# A nanobody against the strands and helix of a DOMON domain protein

The surface this nanobody covers on CBG21755, a DOMON domain-containing protein from Caenorhabditis briggsae, has two parts. One is a set of strands bearing many polar and charged side chains, together with the target's N-terminus. The other is a helix near the C-terminus that presents methionine, valine and leucine.

Target sequence: ATCDFENEVASMSWMVKGDVLQINFEHKNLTENRWASIAFGNGPGMTNLESIIFSRDDNNVITTNTGFTPKKKKVVVDDVSYVTVRNVQLKGDLLRITVTRPLGPAGPRDFSLDQCVNWIVVPGGALSNGKFKKHHGQIYFVKDVCAAKCTAQRMMRVLSNRIH

Starting nanobody: EVQLVESGGGLVQPGGSLTLSCAASGSTFGLLAMAWYRQAPGKKRELVAGIASDGYPDYMDSVKGRFTISRDNAKNSVYLQMNSLRAEDTAVYYCAALRSGGGSLKLYWGQGTLVTVSS

The predicted pose of the binder on its target:
């Protein structure tokens, strides 16, 4: 099962403990007045996707929001985020952030990650007057992520079976 | 790419203690698990202890109660405290890190550190 992702722009990993999903997200170059996100869903394309959005303002305040994209590249931000920030670290332009959410239904759309869906890394767009402007550049798909399979106990079984 | 460097091996008498250390570098944020394996002469490499990224540990039965795995995320390091050592614990101990990405699981290995338990 796929439980992490890494490339030149971002890395992330995820693990389930009980009914709680923990996501570790690293953005390797989140400059001032920019946002990045993880989106979830099967599309088509960039439509009908749930998202967690990380943004950095010009005072280096890191803000985390939840939302969704009912239509291509239009993000609707929730009034109240349903994810919990567990840790945040910004060193220069390197963001490392850990969030948790329920694995099952959460937020105003009852969106569940107790299912297999694509996870999509959106490396960034501009943040202007508190609005998330359209991103530019390549996005990265992690296809058919079954987050519920990424348990600590499963990882220990994998380690035991990988003798030699 | 993850690089792992072990230290702390040596010669110890039965009943003694050692602490093994493993420092990880490279692509270390968000690793899924880290582990210690060992390989005794003439035997297959076996898992000794593992620790998931959330701190959840597990141990082979023969070391439970004697060995403790822990991690220090700030130093990207994992430790194996070995107490009440026995002759059968003699082995080369290898640090390993588990990653998954792009649809595959991959273990990265350290060079190994020798632990000899002898009277």
């Amino acid at each position: 099962a796929t439980c992490d992702f890494e490339n030149e722009v971002a890395s992330m990993s995820w693990m389930v403990k009980g009914d709680v999903l923990q996501i570790n997200f690293e953005h390797k170059n989140l400059t001032e007045n920019r946002w990045a996100s993880i989106a979830f869903g099967n599309g088509p394309g960039m439509t009908n996707l749930e998202s967690i959005i990380f943004s950095r303002d010009d005072n280096n305040v890191i803000t985390t929001n939840t939302g969704f994209t009912p239509k291509k590249k239009k993000v609707v931000v929730d009034d109240v985020s349903y994810v919990t920030v567990r840790n945040v670290q910004l060193k220069g332009d390197l963001l490392r952030i850990t969030v948790t959410r329920p694995l099952g239904p959460a937020g105003p759309r009852d969106f569940s990650l107790d299912q297999c869906v694509n996870w999509i890394v959106v490396p960034g767009g501009a943040l202007s007057n508190g609005k998330f402007k359209k991103h530019h550049g390549q996005i990265y798909f992690v296809k058919d992520v079954c987050a519920a399979k990424c348990t600590a106990q499963r990882m220990m079984r994998v380690l035991s079976n990988r003798i030699h | 790419e993850v690089q792992l460097v072990e230290s702390g091996g040596g010669l110890v008498q039965p009943g003694g203690s050692l602490t093994l250390s493993c420092a990880a570098s490279g692509s270390t944020f968000g690793l899924l698990a880290m582990a210690w394996y060992r390989q005794a002469p003439g035997k297959k490499r076996e898992l000794v202890a593992g620790i998931a990224s959330d701190g959840y540990p597990d141990y082979m039965d023969s070391v439970k109660g004697r060995f403790t795995i822990s991690r220090d995320n700030a130093k990207n390091s994992v430790y194996l405290q070995m107490n009440s050592l026995r002759a059968e614990d003699t082995a080369v101990y290898y640090c390993a890190a588990l990653r998954s990405g792009g649809g595959s699981l991959k273990l990265y290995w350290g060079q190994g550190t020798l632990v000899t338990v002898s009277s």

All structures and outcomes here are computed predictions, and none comes from an experiment. Residues are numbered sequentially along each chain, without an antibody numbering scheme.

At the start, the binder's CDR1 lies across the strands and its CDR3 reaches target D4 and E6. Binder A35, L47 and L98 gather around target L159 on the helix.

## Trial 1: Position 30

With G to R at position 30, in CDR1, the nanobody is predicted to bind about as tightly as the starting design. The glycine backbone hydrogen-bonds to target S13. Arginine instead bonds to target S11 and forms a salt bridge with E26, but sits near the like charge of target R96, while binder F29 loses much of its packing. These gains and costs may cancel, and glycine stays.

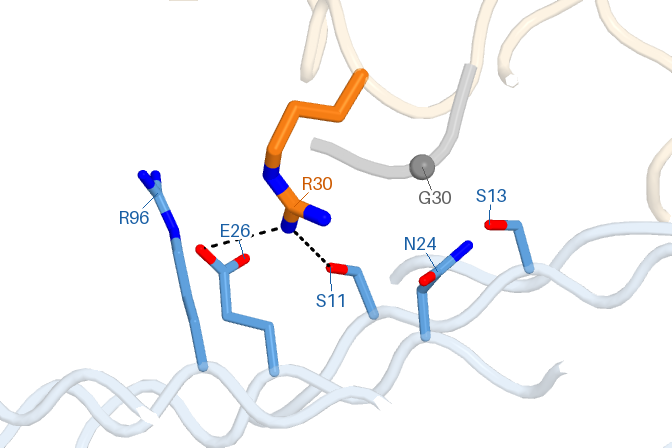
G to R at position 30, with the old side chain in gray, the new in orange, and target S11, S13, N24, E26 and R96 in blue. Here and below, any dashes link polar atoms that lie close in one sampled model; the discussion ignores those that don't recur across predictions.

## Trial 2: Positions 27 and 106

The binding prediction for S to Y at position 27 with K to D at position 106 is a loss. The CDR1 serine has no stable partner, whereas tyrosine lies against target E26 and R96 and hydrogen-bonds to the glutamate. Position 106, in CDR3, only grazes target R162 either way. Elsewhere, CDR3 rearranges its bonds to target D4, and binder R99 loses its salt bridge to target E6. Neither substitution can be blamed separately, and both are dropped.

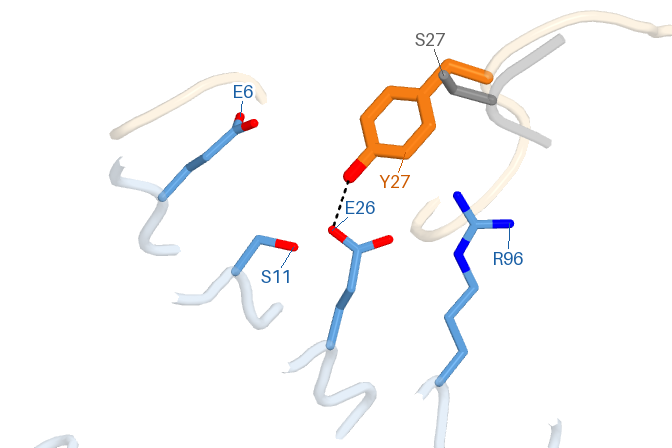
S to Y at position 27 near target E6, S11, E26 and R96, with the old binder superposed on the new pose.

## Trial 3: Positions 58 and 99

Together, D to F at position 58 and R to K at position 99 neither help nor hurt predicted binding. In CDR2, phenylalanine extends the aspartate's contact with target M156 to M155 and L159. In CDR3, lysine preserves the salt bridge to target E6. However, the pose shifts and binder F29 loses strand contacts, which may offset the added helix packing. The pair is not kept.

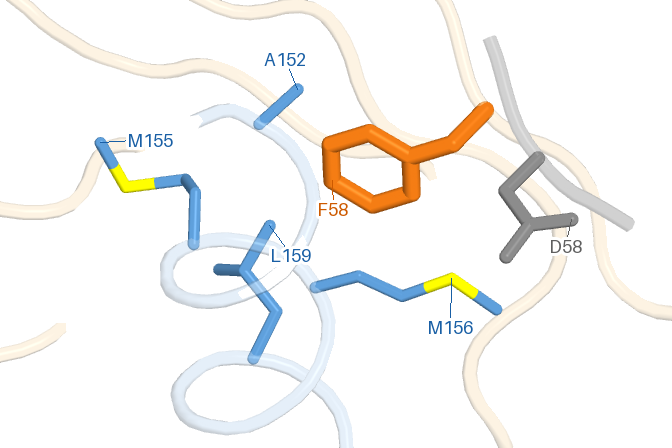
D to F at position 58 beside target A152, M155, M156 and L159.

## Trial 4: Position 53

With S to Y at position 53, the nanobody is predicted to bind more loosely. This CDR2 serine only brushes target M15, and the tyrosine variant cannot be placed reliably on the target. The ring may be too bulky, but no contacts establish that. Serine stays.

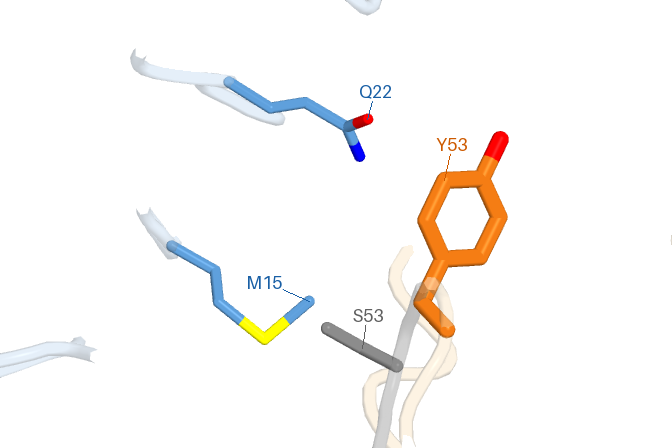
S to Y at position 53, with target M15 and Q22.

## Trial 5: Positions 99 and 100

For R to S at position 99 with S to W at position 100, the computed result is a loss of binding. The original CDR3 residues hold two target acids, E6 by a salt bridge and D4 by a backbone hydrogen bond and packing. The variant has no dependable pose, so lost charge and added bulk are both only possible causes. Neither substitution is kept.

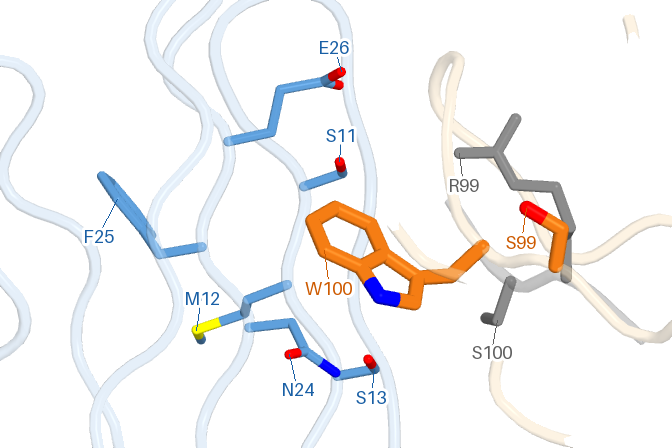
R to S at position 99 and S to W at position 100, with the old binder superposed on the new pose and target S11 to S13 and N24 to E26 drawn.

## Trial 6: Position 100

S to A at position 100 greatly hurts predicted binding and is discarded. Serine rests against target D4, while the alanine variant's placement is uncertain. Since only a hydroxyl is removed, that group may support the loop's fit to this polar patch.

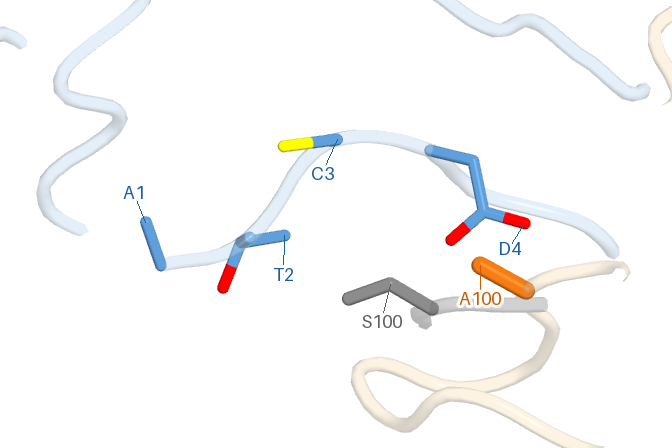
S to A at position 100, with target A1, T2, C3 and D4.

## Trial 7: Positions 32 and 100

With L to K at position 32 and S to A at position 100, the nanobody is expected to bind much like the best design so far. The CDR1 leucine touches target M155. Lysine keeps that contact, adds target M15, and hydrogen-bonds to the backbone of target C3 and W14, while alanine stays against target D4. Comparison with trial 6 indicates that lysine compensates for the missing hydroxyl, perhaps by supplying another polar anchor. The starting design still stands.

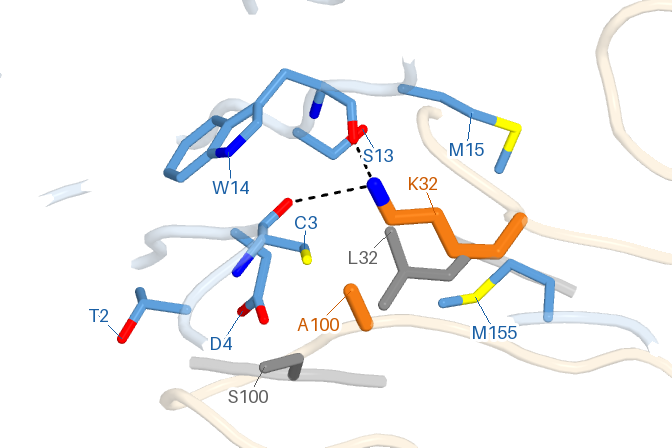
L to K at position 32 and S to A at position 100 among target residues including C3, D4, W14, M15 and M155.

## Trial 8: Position 29

The binding prediction for F to E at position 29 is a loss. The CDR1 ring lies over target N24, F25, E26 and R96, whereas glutamate finds no lasting contact and the binder adopts a different pose. This patch probably needs a broad ring, and target E26 may also repel an acid. Phenylalanine stays.

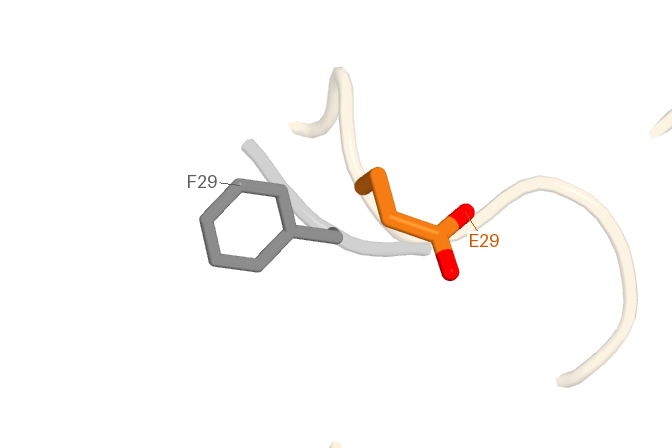
F to E at position 29, with the old binder superposed on the new pose and no target residue near enough to draw.

## Trial 9: Position 30

G to N at position 30 neither helps nor hurts modelled binding. Where glycine bonds to target S13 through its backbone, asparagine bonds to target S11 and S13 and touches M12. Binder S100, however, loses its backbone bond to target D4. New hydrogen bonds may do little more than replace those to water, and the substitution is not kept.

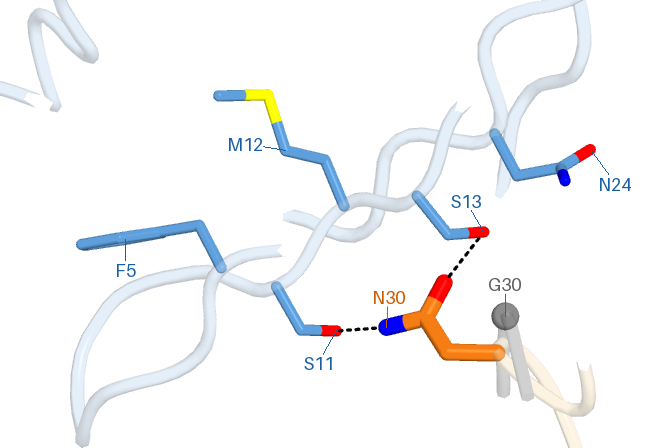
G to N at position 30 beside target F5, S11, M12, S13 and N24.

## Trial 10: Position 98

With L to H at position 98, the nanobody is predicted to bind far more loosely. This CDR3 leucine nestles against target M155 and L159, and the histidine variant yields no trustworthy pose. A polar, rigid imidazole probably suits this oily helix face poorly. Leucine stays.

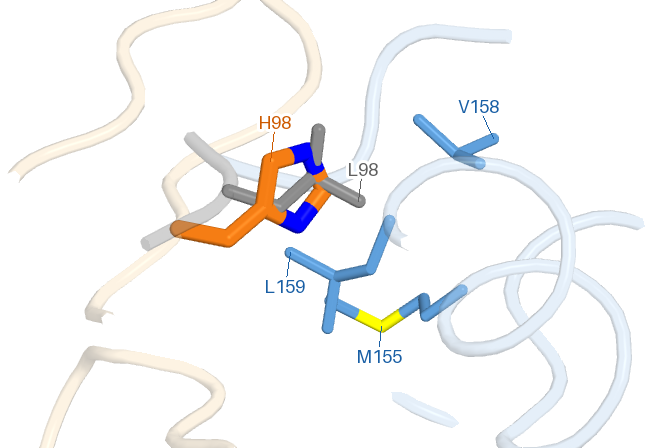
L to H at position 98, with target M155, V158 and L159.

## Trial 11: Position 58

For D to K at position 58, the computed result is a gain in binding. Both side chains lie against target M156, so the contacts do not explain the difference. Lysine's longer hydrocarbon stem may suit methionine, or the reversed charge may matter. This variant becomes the best design so far.

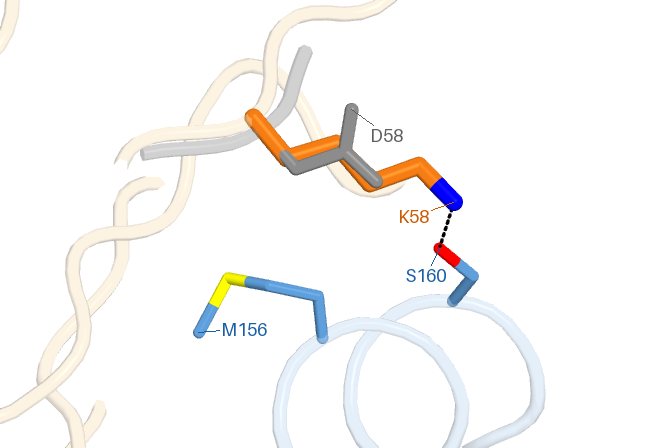
D to K at position 58 beside target M156 and S160.

## Trial 12: Positions 32 and 101

L to M at position 32 with G to A at position 101 probably hurts predicted binding. In the K58 design, leucine touches both target M15 and M155, but methionine reaches only M155. In CDR3, alanine turns a glancing contact with target D4 into a backbone hydrogen bond, while binder G30 loses its bond to target S13. The two effects cannot be separated, and neither substitution is kept.

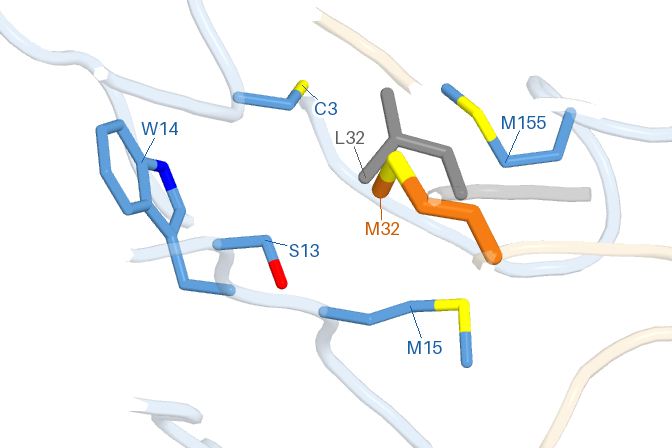
L to M at position 32 among target C3, S13, W14, M15 and M155.

## Trial 13: Position 100

With S to A at position 100, the K58 design is expected to bind far more loosely. Here the serine side chain hydrogen-bonds to target D4, and alanine keeps the packing but loses the bond. Binder G30 and L105 also lose backbone bonds to target S13 and R162, respectively. The hydroxyl again appears important when position 32 is leucine, and serine stays.

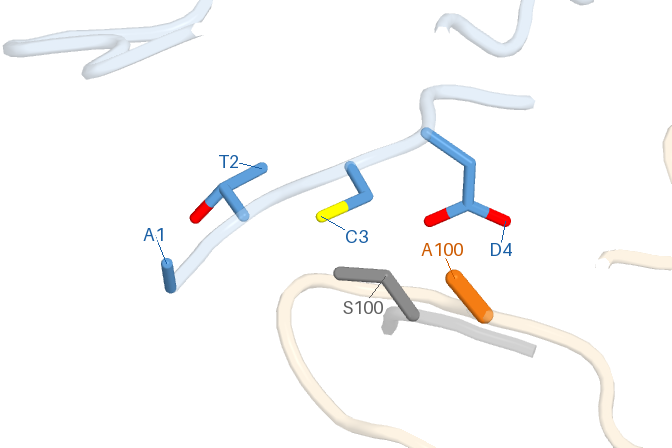
S to A at position 100 beside target A1, T2, C3 and D4.

## Trial 14: Position 29

The binding prediction for F to Y at position 29 is a gain. Tyrosine retains the ring's contacts with target N24, F25, E26 and R96, reaches I97 and hydrogen-bonds to T98. Its backbone also bonds to target S11 and S13. Adding polar contacts without giving up aromatic packing plausibly explains the improvement. Y29 joins K58 in the best design so far.

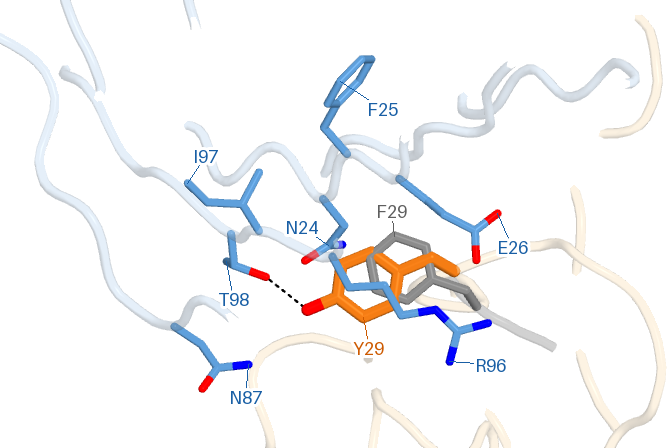
F to Y at position 29 among target residues including N24, F25, E26, R96, I97 and T98.

## Trial 15: Position 28

T to Y at position 28 neither helps nor hurts computed binding. The CDR1 threonine hydrogen-bonds to target E6. Tyrosine instead leans on target E6 and S11 and bonds to D4 and, through its backbone, R96. Neighboring binder Y29 loses touch with target I97, so the exchange may be roughly even. Threonine stays.

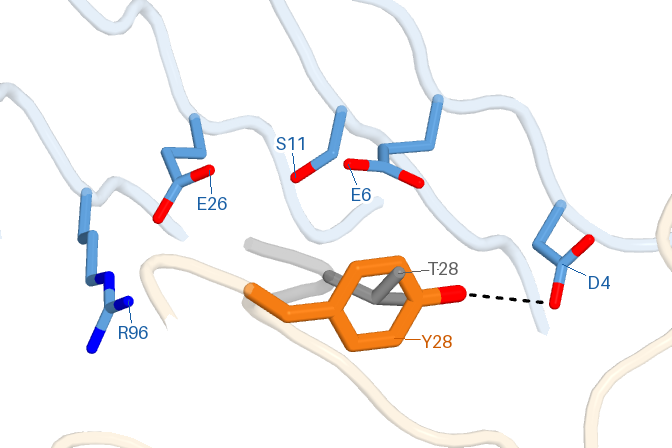
T to Y at position 28 beside target D4, E6, S11, E26 and R96.

## Trial 16: Positions 29 and 52

With Y to F at position 29 and A to V at position 52, the nanobody is predicted to bind more tightly. Phenylalanine gives up tyrosine's hydrogen bonds but keeps its packing. In CDR2, alanine touches target M15 and A152, whereas valine meets target M15, M155 and M156, apparently filling a hydrophobic space between strand and helix. Both substitutions are kept. Only valine distinguishes this design from the already surpassed one of trial 11, which supports crediting it. Valine combined with Y29 remains untested.

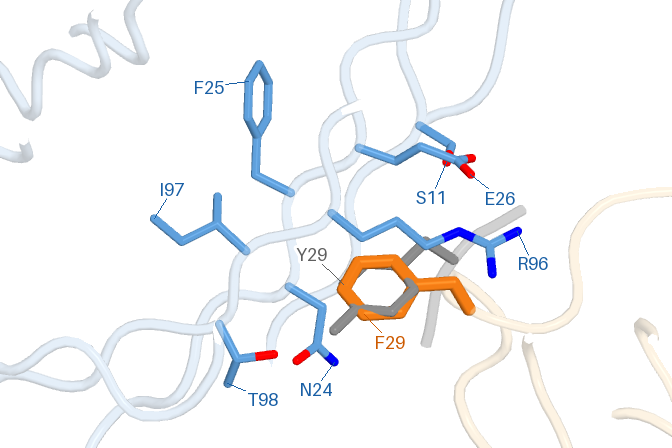
Y to F at position 29 among target S11, N24, F25, E26, R96, I97 and T98.

## The resulting design

The best design overall is that of trial 16, predicted to bind far better than the start and with a confidently modelled interface. Its net substitutions are A to V at position 52 and D to K at position 58.

Final nanobody: EVQLVESGGGLVQPGGSLTLSCAASGSTFGLLAMAWYRQAPGKKRELVAGIVSDGYPKYMDSVKGRFTISRDNAKNSVYLQMNSLRAEDTAVYYCAALRSGGGSLKLYWGQGTLVTVSS

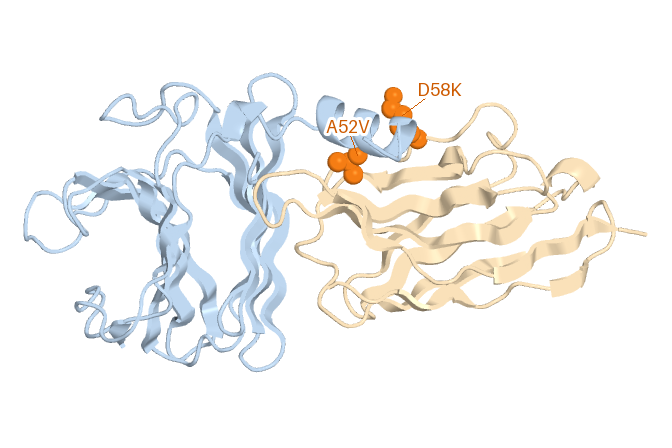
The whole final complex, with the target in pale blue, the binder in pale orange, and binder V52 and K58 as orange spheres.

## What this target wants from a binder

At the helix, the predictions favor aliphatic side chains: binder L98 against target M155, binder V52 among the target's methionines, and binder A35 and L47 around target L159. Beside target M156, they prefer lysine to aspartate at binder position 58.

On the strands, they favor an aromatic ring at binder position 29 and a serine hydroxyl at position 100 facing target D4, with binder R99 offering a positive charge to the nearby acids.

The predictions argue against glutamate at binder position 29, tyrosine at 53, histidine at 98, and alanine at 100 unless lysine at 32 compensates. Extra polar contacts from positions 28 and 30 bring no clear predicted benefit, so each new contact should be weighed against those it displaces.